# Reading a minibinder's interface with YbeY, swap by swap

The binder covers a patch of endoribonuclease YbeY, from an unclassified Nitrospira, formed by two helices and nearby loops. Hydrophobic side chains share this surface with several arginines.

Target sequence: MGPVTLMPVHVQSHVRRFTFDRARLERSAWAILAAVGEPTAELNILFVGDQRMRSLNRRYRGKDRTTDVLAFALREAPHSFSGILGDVVIAVPMAVRQAKEGQRSLDEELTVLLVHGMLHLCGYDHERSEKEARRMHRRERMILRSLSRLPNRVN

Starting binder, 65 residues: DEKRREKIKFKLEILEFIEKYLRHIKKEIAKNKGNPELRKELRQYEKNVKQMIKQFKKEIKKLLE

Folding the sequences together gives this model.
């Protein structure tokens, strides 16, 4: 690698209707990268609306409906040296509905979706077998436990 | 010069959060002596977070040169 310093977490939002702590989610992504052993991997996070998510889900998963999170892995194997890990795309309106149904804040729900998407980028796949589903679920719970009770503000 | 200052400010903000995360992990390890599975996982996170902190400090130092 050359001398260029990279900023490995990139966040874009195409959603303006909903208020959420985008900066905290970005910081959480850095913590998750550390927790999963990928401290230098690049990550893109995109927040979208339902129409954009439906379009992506149709194009890449063959399902003509919105969903809460999609992960697009750019690596063949986890933990490869340097480079981009992939993209996590989160449908904010879906997250709002799920947060309300589960009586959680939007920021809490977005964190859950972010962890889920990032573990997919790291090669976890809950659909491959029951064993892999349990492994992914365990890792999700441990990461979320490690992130719980962090202060919402720096004082 | 302005772009460099913005990079330093951004990295310091992330570093501050990650250092807080490290302190939280250490506290959780101490609190959960009766849960060896959780402690083992958190010790791995602690190791990885310390490594990230080192990297951020190194990059900030380089930008200050």
């Amino acid at each position: 690698m050359g001398p260029v310093t990279l900023m490995p977490v990139h966040v874009q939002s195409h959603v303006r209707r909903f208020t959420f702590d985008r900066a905290r989610l970005e910081r959480s992504a850095w913590a998750i990268l550390a927790a999963v052993g990928e401290p230098t991997a690049e990550l893109n996070i995109l927040f979208v609306g339902d129409q954009r998510m439906r379009s992506l889900n149709r194009r890449y998963r063959g399902k003509d409906r919105t969903t809460d999170v999609l992960a697009f892995a750019l690596r063949e194997a986890p933990h490869s040296f340097s480079g981009i890990l992939g993209d996590v795309v989160i449908a904010v309106p879906m997250a709002v509905r799920q947060a309300k149904e589960g009586q959680r804040s939007l920021d809490e729900e977005l964190t859950v979706l972010l962890v889920h998407g990032m573990l997919h980028l790291c090669g976890y796949d809950h659909e491959r077998s029951e064993k892999e589903a349990r492994r992914m679920h365990r890792r999700e719970r441990m990461i979320l436990r490690s992130l719980s009770r962090l202060p919402n503000r720096v004082n | 010069d302005e772009k460099r200052r913005e990079k330093i400010k951004f990295k310091l903000e992330i570093l501050e959060f990650i250092e807080k995360y490290l302190r939280h992990i250490k506290k959780e390890i101490a609190k959960n002596k009766g849960n060896p599975e959780l402690r083992k996982e958190l010790r791995q996170y602690e190791k990885n977070v310390k490594q990230m902190i080192k990297q951020f400090k190194k990059e900030i130092k380089k930008l200050l040169e």

The binder's helix 1 runs past target Trp30 toward Ser146 and Leu150, while helix 2 lies against target Met142, Ala34 and Pro39. Both the structures and the effect of each swap on binding are computed, not measured. Every variant is compared with the parent sequence, the best design so far.

## F10W

In the F10W variant, predicted recognition of the target improves over the parent sequence. On helix 1, binder Phe10 rests against target Met7 and Glu26. Tryptophan instead leans on target Trp30 and hydrogen-bonds to Glu26, so its broader ring and NH donor probably both help. Binder Gln55 and Glu59 also pick up target Leu6. The swap is kept.

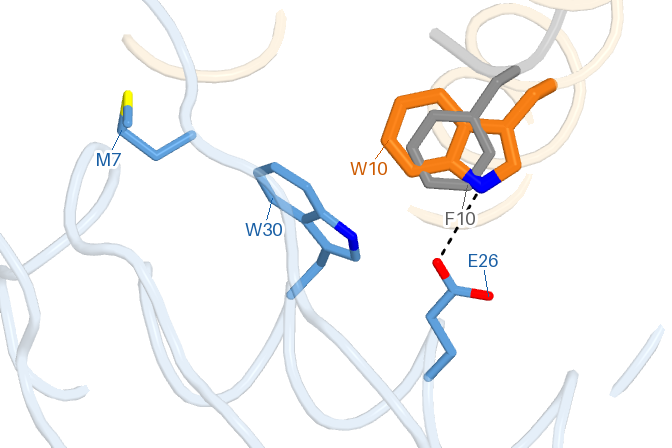
F10W beside target Met7, Glu26 and Trp30, with the old side chain gray, the new one orange and target residues blue. Throughout, dashed lines are the polar contacts of just the one model drawn; the description keeps to bonds found in a majority of the models.

## E59L

Relative to the parent sequence, E59L is predicted to make a far poorer binder. On helix 2, binder Glu59 touches target Leu6 and hydrogen-bonds to its backbone. Leucine keeps the touch but cannot make the bond, and binder Trp10 loses its bond to target Glu26. A new bond from binder Tyr45 to target Arg139 apparently cannot compensate.

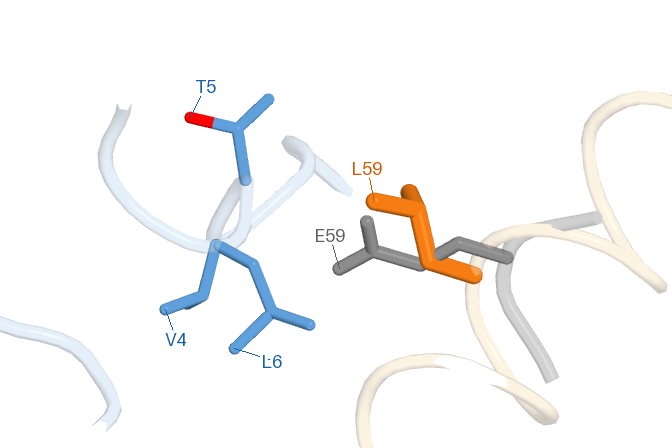
E59L beside target Val4, Thr5 and Leu6.

## N32T

The computed verdict on N32T is sharply reduced binding. Asn32, in the binder's loop, hydrogen-bonds to target Arg145. The shorter, branched threonine may miss that partner or strain the turn, but the variant has no reliable placement to inspect.

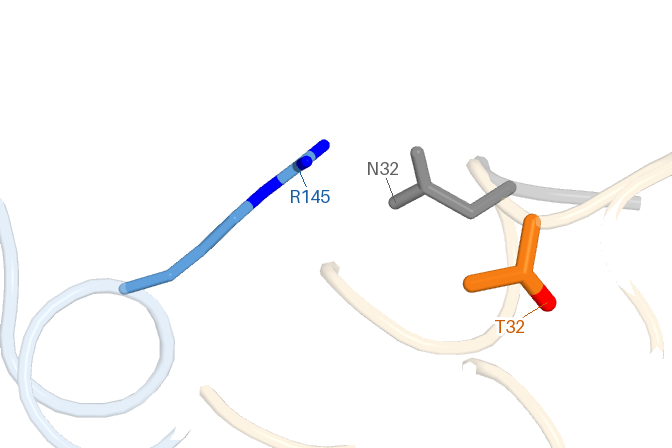
N32T, overlaid on the parent's pose, near target Arg145.

## E28Q

With E28Q, modelled recognition is better than in the parent sequence. Binder Glu28, late in helix 1, only grazes target Arg145, whereas glutamine settles against target Ser146 and hydrogen-bonds to its backbone. An amide can donate to a backbone carbonyl as a carboxylate cannot, which may explain the gain. Binder His24 gives up its own bond to that backbone. Gln28 is carried forward.

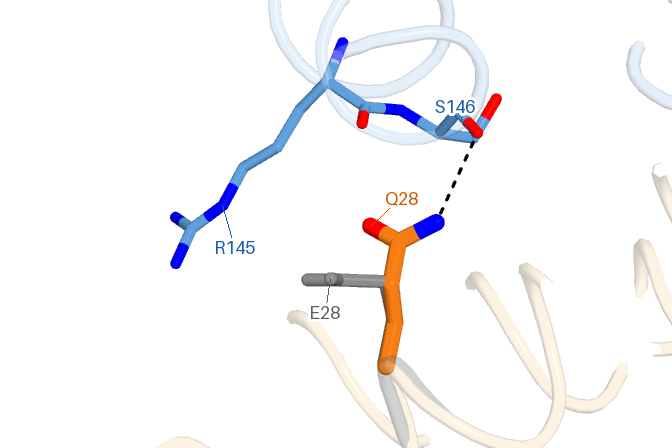
E28Q with target Arg145 and Ser146.

## E16L/I18R/Q28L/Q55F

Against the parent sequence, these swaps are expected to make a much poorer binder. Binder Glu16, Gln28 and Gln55 hydrogen-bond to target Asn155, the Ser146 backbone and the Val4 backbone, respectively, and their nonpolar replacements cannot. Binder Arg18 brings charge to where isoleucine meets target Trp30 and Ala31. No dependable complex emerges, and any of these changes could be responsible.

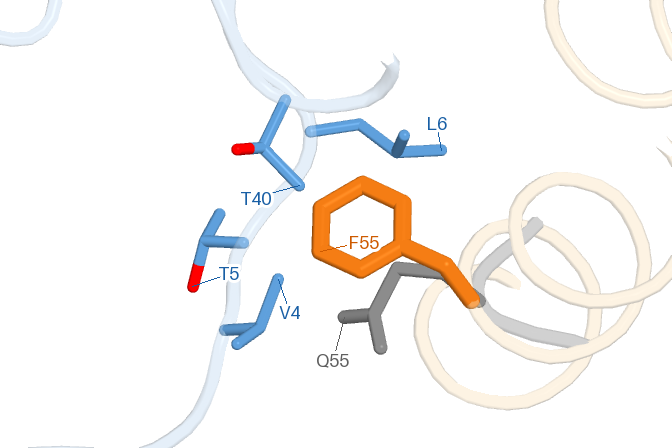
Q55F, overlaid on the parent's pose, near target Val4, Thr5, Leu6 and Thr40.

## H24Y

The verdict on H24Y is greatly reduced predicted binding. Binder His24, on helix 1, hydrogen-bonds to the backbone of target Ser148 and lies against Leu150. With tyrosine the binder sits differently, and the new ring meets target Met142 and Arg145. The longer side chain probably does not fit histidine's niche.

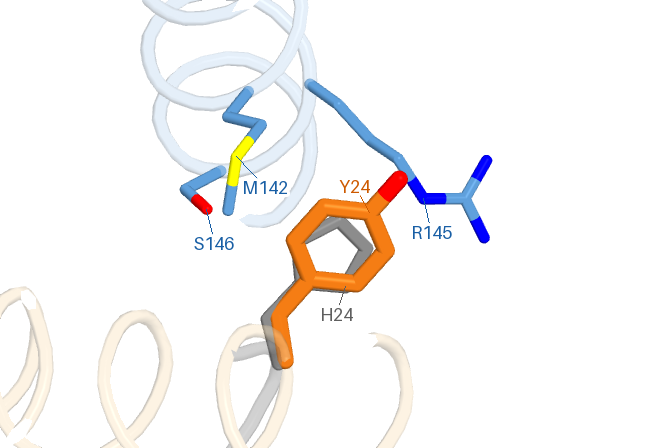
H24Y near target Met142, Arg145 and Ser146, with the parent overlaid on the new pose.

## W10I

In the W10I variant, computed recognition is poorer than in the parent sequence. Binder Trp10 bonds to target Glu26 and contacts Trp30, while isoleucine finds no lasting partner. Binder Ile14 also loses target Arg27, and binder Gln55 its bond to target Val4. Since tryptophan outperforms phenylalanine too, hydrophobicity alone seems insufficient here.

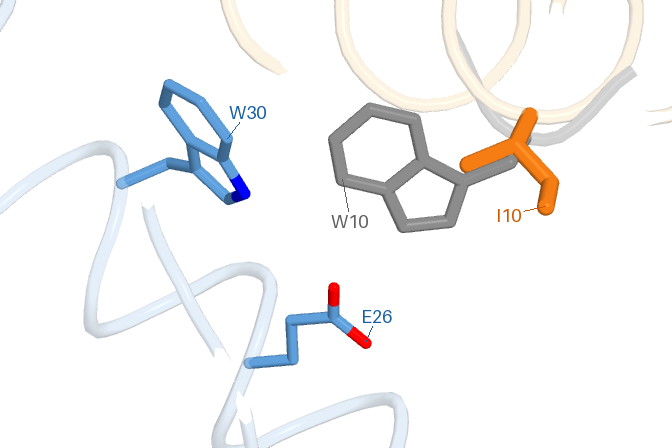
W10I beside target Glu26 and Trp30.

## E13K/E16N/F56Y/K58R

Relative to the parent sequence, this combination gives a better predicted binder. On helix 1, binder Glu13 hardly reaches the target, but lysine lies against target Trp30, whose ring suits a long, positive side chain. Binder Asn16 lacks glutamate's bond to target Asn155. On helix 2, Tyr56 only brushes target Pro8 and Pro39 where phenylalanine contacted Leu6 and Trp30, and binder position 58 remains peripheral.

Binder Trp10, Ile14 and Phe17 gain target Met7, Pro8 and Trp30, respectively, although other contacts go, including Trp10's bond to target Glu26. Repacking around Trp30 may be the benefit, but no single swap can be credited. All four are kept.

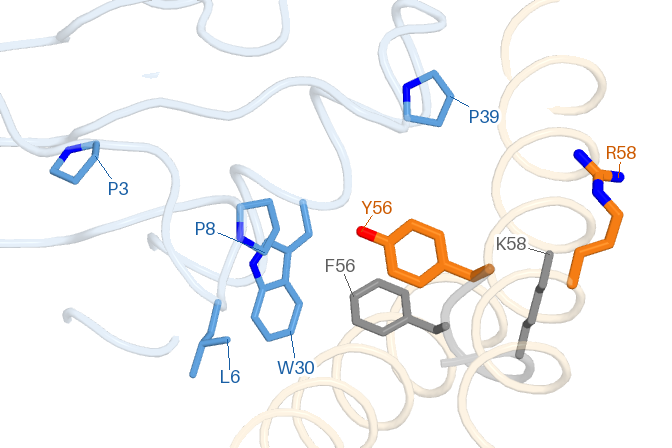
F56Y and K58R with target Pro3, Leu6, Pro8, Trp30 and Pro39.

## K13A/E37K/E41Q/L42G

The modelled verdict on this set is much weaker binding. In the parent sequence, binder Glu37 forms a salt bridge with target Arg138, and binder Glu41 with Arg138 and Arg139. Reversing one charge and removing the other should undo that pairing. Alanine and glycine also strip side chains that touch target Trp30 and Ser146. The variant cannot be placed reliably, and the causes remain entangled.

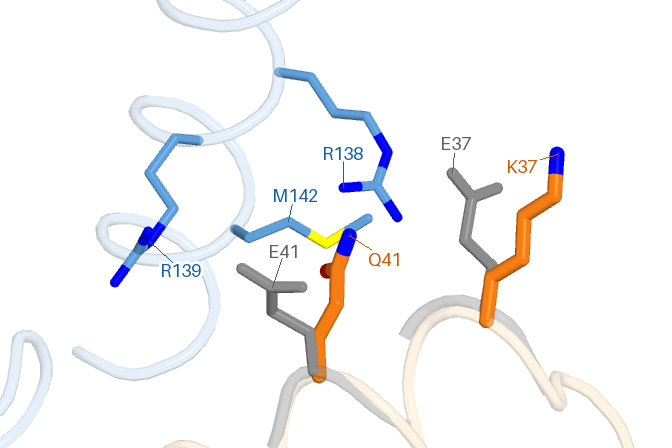
E41Q and E37K, overlaid on the parent's pose, near target Arg138, Arg139 and Met142.

## N16D/H24F/E37P/L42F

In this variant, predicted recognition falls far below that of the parent sequence. Phenylalanine cannot reproduce binder His24's bond to target Ser148, and proline removes binder Glu37's salt bridge and may distort helix 2. Binder Phe42 could crowd target Ser146, while binder position 16 only skims target Val154. Without a trustworthy complex, these remain possibilities.

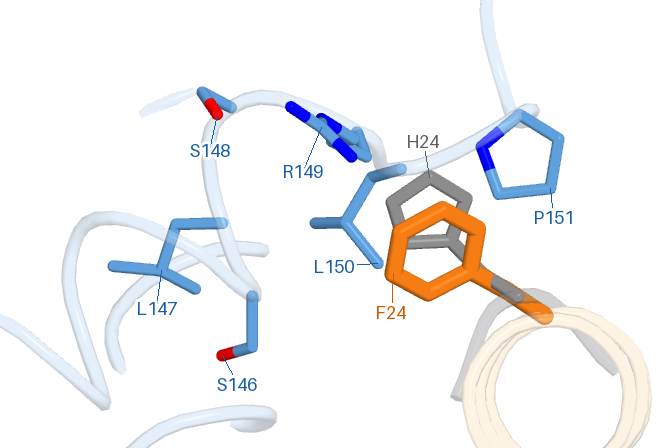
H24F beside the target stretch from Ser146 to Pro151.

## E37W/Y45Q/N48Y/Y56V

Compared with the parent sequence, these helix 2 swaps yield a far poorer computed binder. Binder Tyr45 covers target Ala35, Met142, Ile143 and Ser146 and bonds to Arg139, a role glutamine is unlikely to fill. The set also replaces binder Glu37, with its salt bridge, and Asn48, which bonds to the backbone of target Ala35. Binder Tyr56 has little contact to lose. Where the variant sits is uncertain.

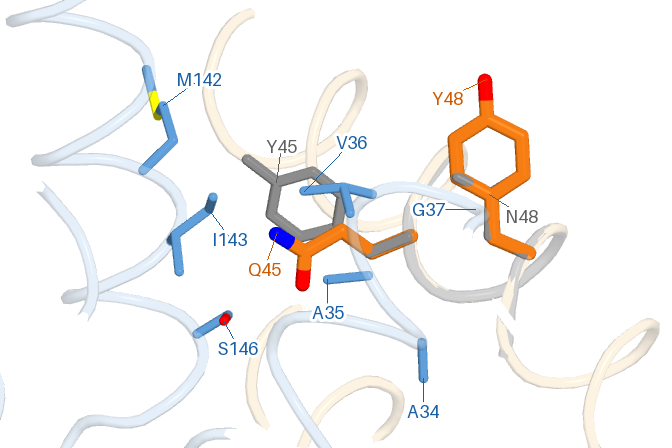
N48Y and Y45Q, overlaid on the parent's pose, near target Ala35, Gly37, Met142 and Ile143.

## Y21F

The verdict on Y21F is a steep drop in predicted binding. Binder Tyr21, on helix 1, nestles among target Ala31, Ala35, Leu147 and Leu150 and hydrogen-bonds to Ser146. Phenylalanine lacks only the hydroxyl, yet no convincing complex forms, suggesting that this polar link anchors the ring in its hydrophobic surroundings.

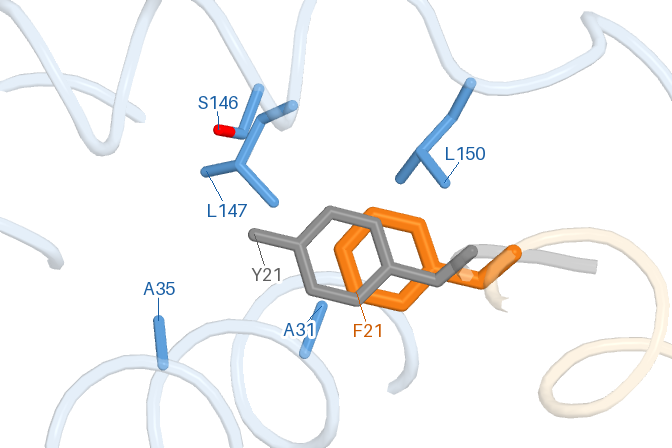
Y21F among target Ala31, Ala35, Ser146, Leu147 and Leu150.

## F17H/Y21L/H24Y/Y45W

Here, modelled recognition is far poorer than in the parent sequence. Binder Phe17 spans target Arg27, Trp30, Leu150 and Asn152, and histidine is smaller and more polar. Binder Leu21 lacks the hydroxyl, H24Y has already fared badly alone, and binder Trp45 may be too bulky beside target Ile143. The pose is unresolved, as is each swap's share.

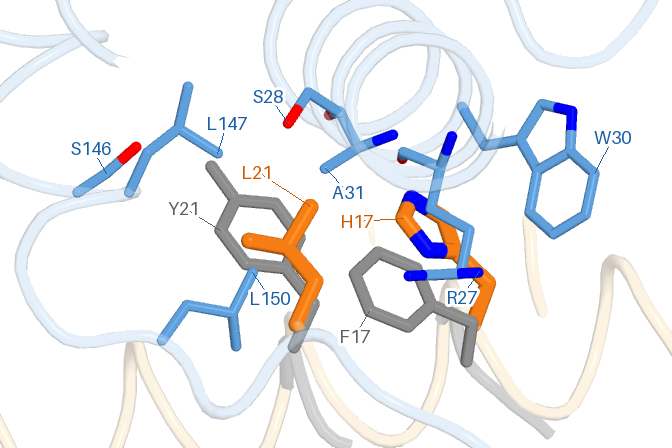
F17H and Y21L, overlaid on the parent's pose, near target Arg27, Trp30, Ser146 and Leu150.

## K20I/L38F/M52L/Y56K

Relative to the parent sequence, this set is predicted to make a much poorer binder. Binder Lys20 hydrogen-bonds to the backbone of target Arg153, whereas isoleucine merely rests against Pro151, Arg153 and Val154. Binder Phe38 adds contact with target Met142, binder Leu52 retains target Ala34 and Pro39, and binder Lys56 has no steady partner. The lost bond may matter, but these modest changes do not readily explain so large a drop.

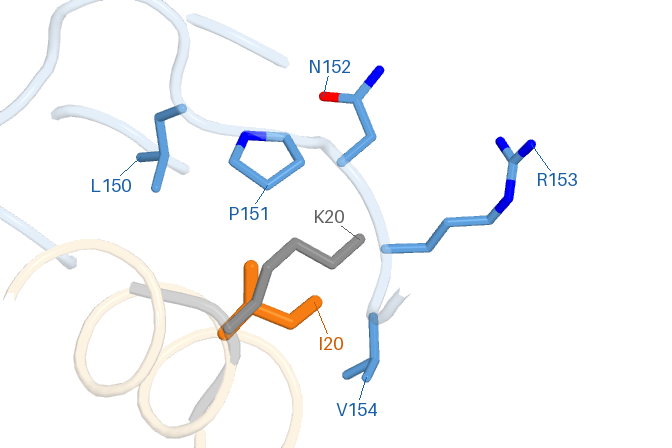
K20I beside the target stretch from Leu150 to Val154.

## W10Y/I18F/Y21F/N48G

The computed verdict on these swaps is greatly reduced binding. No reliable pose is found, and Y21F alone could account for that. In addition, binder Tyr10 offers target Met7 and Trp30 a smaller ring, binder Phe18 may crowd target Trp30 and Ala34, and glycine removes the side chain that bonds to target Ala35.

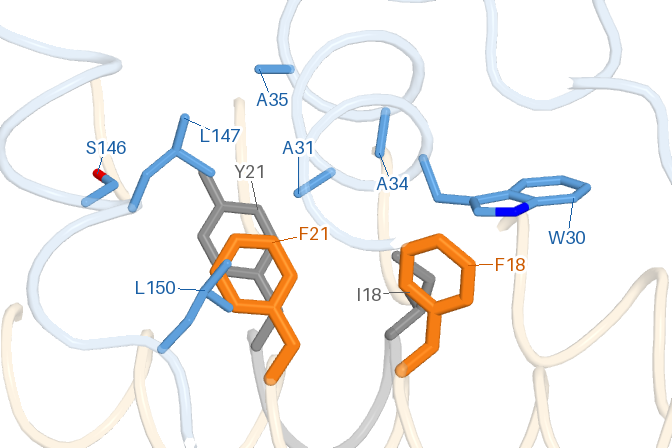
Y21F and I18F near target Trp30, Ala31, Ala34, Ser146 and Leu150.

## K3R/N16D/Y21L/E37L

In this variant, expected recognition is much poorer than in the parent sequence. Binder Lys3 and Asn16 scarcely touch the target, so suspicion falls on the leucines. They can reproduce neither binder Tyr21's bond to target Ser146 nor binder Glu37's salt bridge with target Arg138. The modelled complex is too uncertain to confirm this.

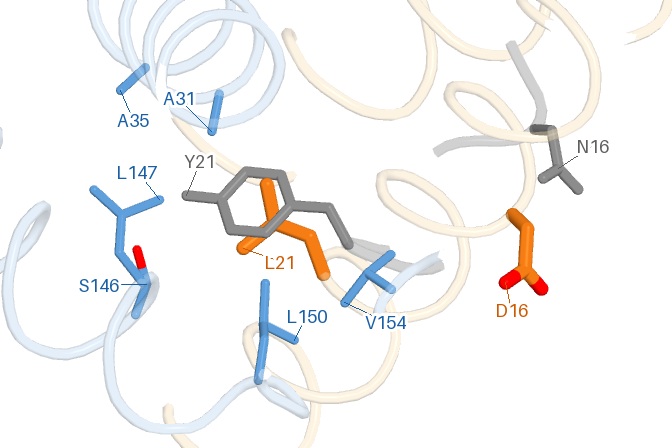
Y21L and N16D near target Ala31, Ala35, Ser146, Leu150 and Val154.

## The final design: F10W/E13K/E16N/E28Q/F56Y/K58R

The best design overall has a confidently modelled interface and is predicted to bind far better than the starting binder.

Final sequence: DEKRREKIKWKLKILNFIEKYLRHIKKQIAKNKGNPELRKELRQYEKNVKQMIKQYKREIKKLLE

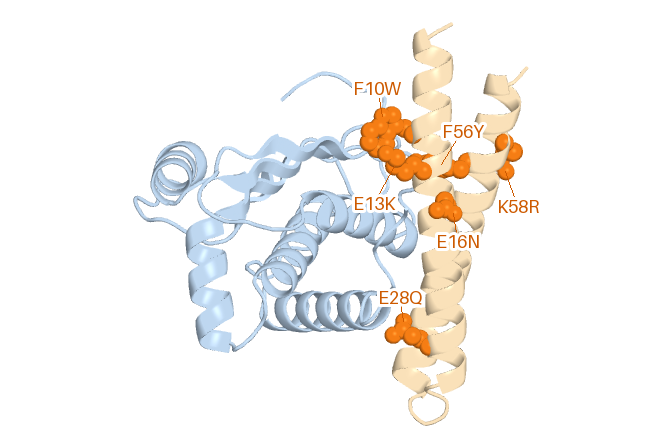
The final complex, with the target pale blue, the binder pale orange and side chains that differ from the start as orange spheres.

## What this target wants

On the binder's helix 1, the predictions favor Trp10, Lys13, Ile14, Phe17 and Ile18 gathered around target Trp30. Further along, they favor hydrogen-bond donors: binder Tyr21 for target Ser146, and binder His24, Gln28 and possibly Lys20 for the target's backbone.

On helix 2, the favored design sets acidic Glu37 and Glu41 opposite target Arg138 and Arg139, with aromatic Tyr45 and the Asn48 amide by target Ala35. These positions change only in combinations, so their individual importance is less certain.

The predictions argue against removing binder Tyr21's hydroxyl, putting a larger ring at His24, shrinking Trp10, or replacing Asn32 with threonine or Glu59 with leucine. Above all, they disfavor trading a hydrogen-bonding side chain for a purely hydrophobic one.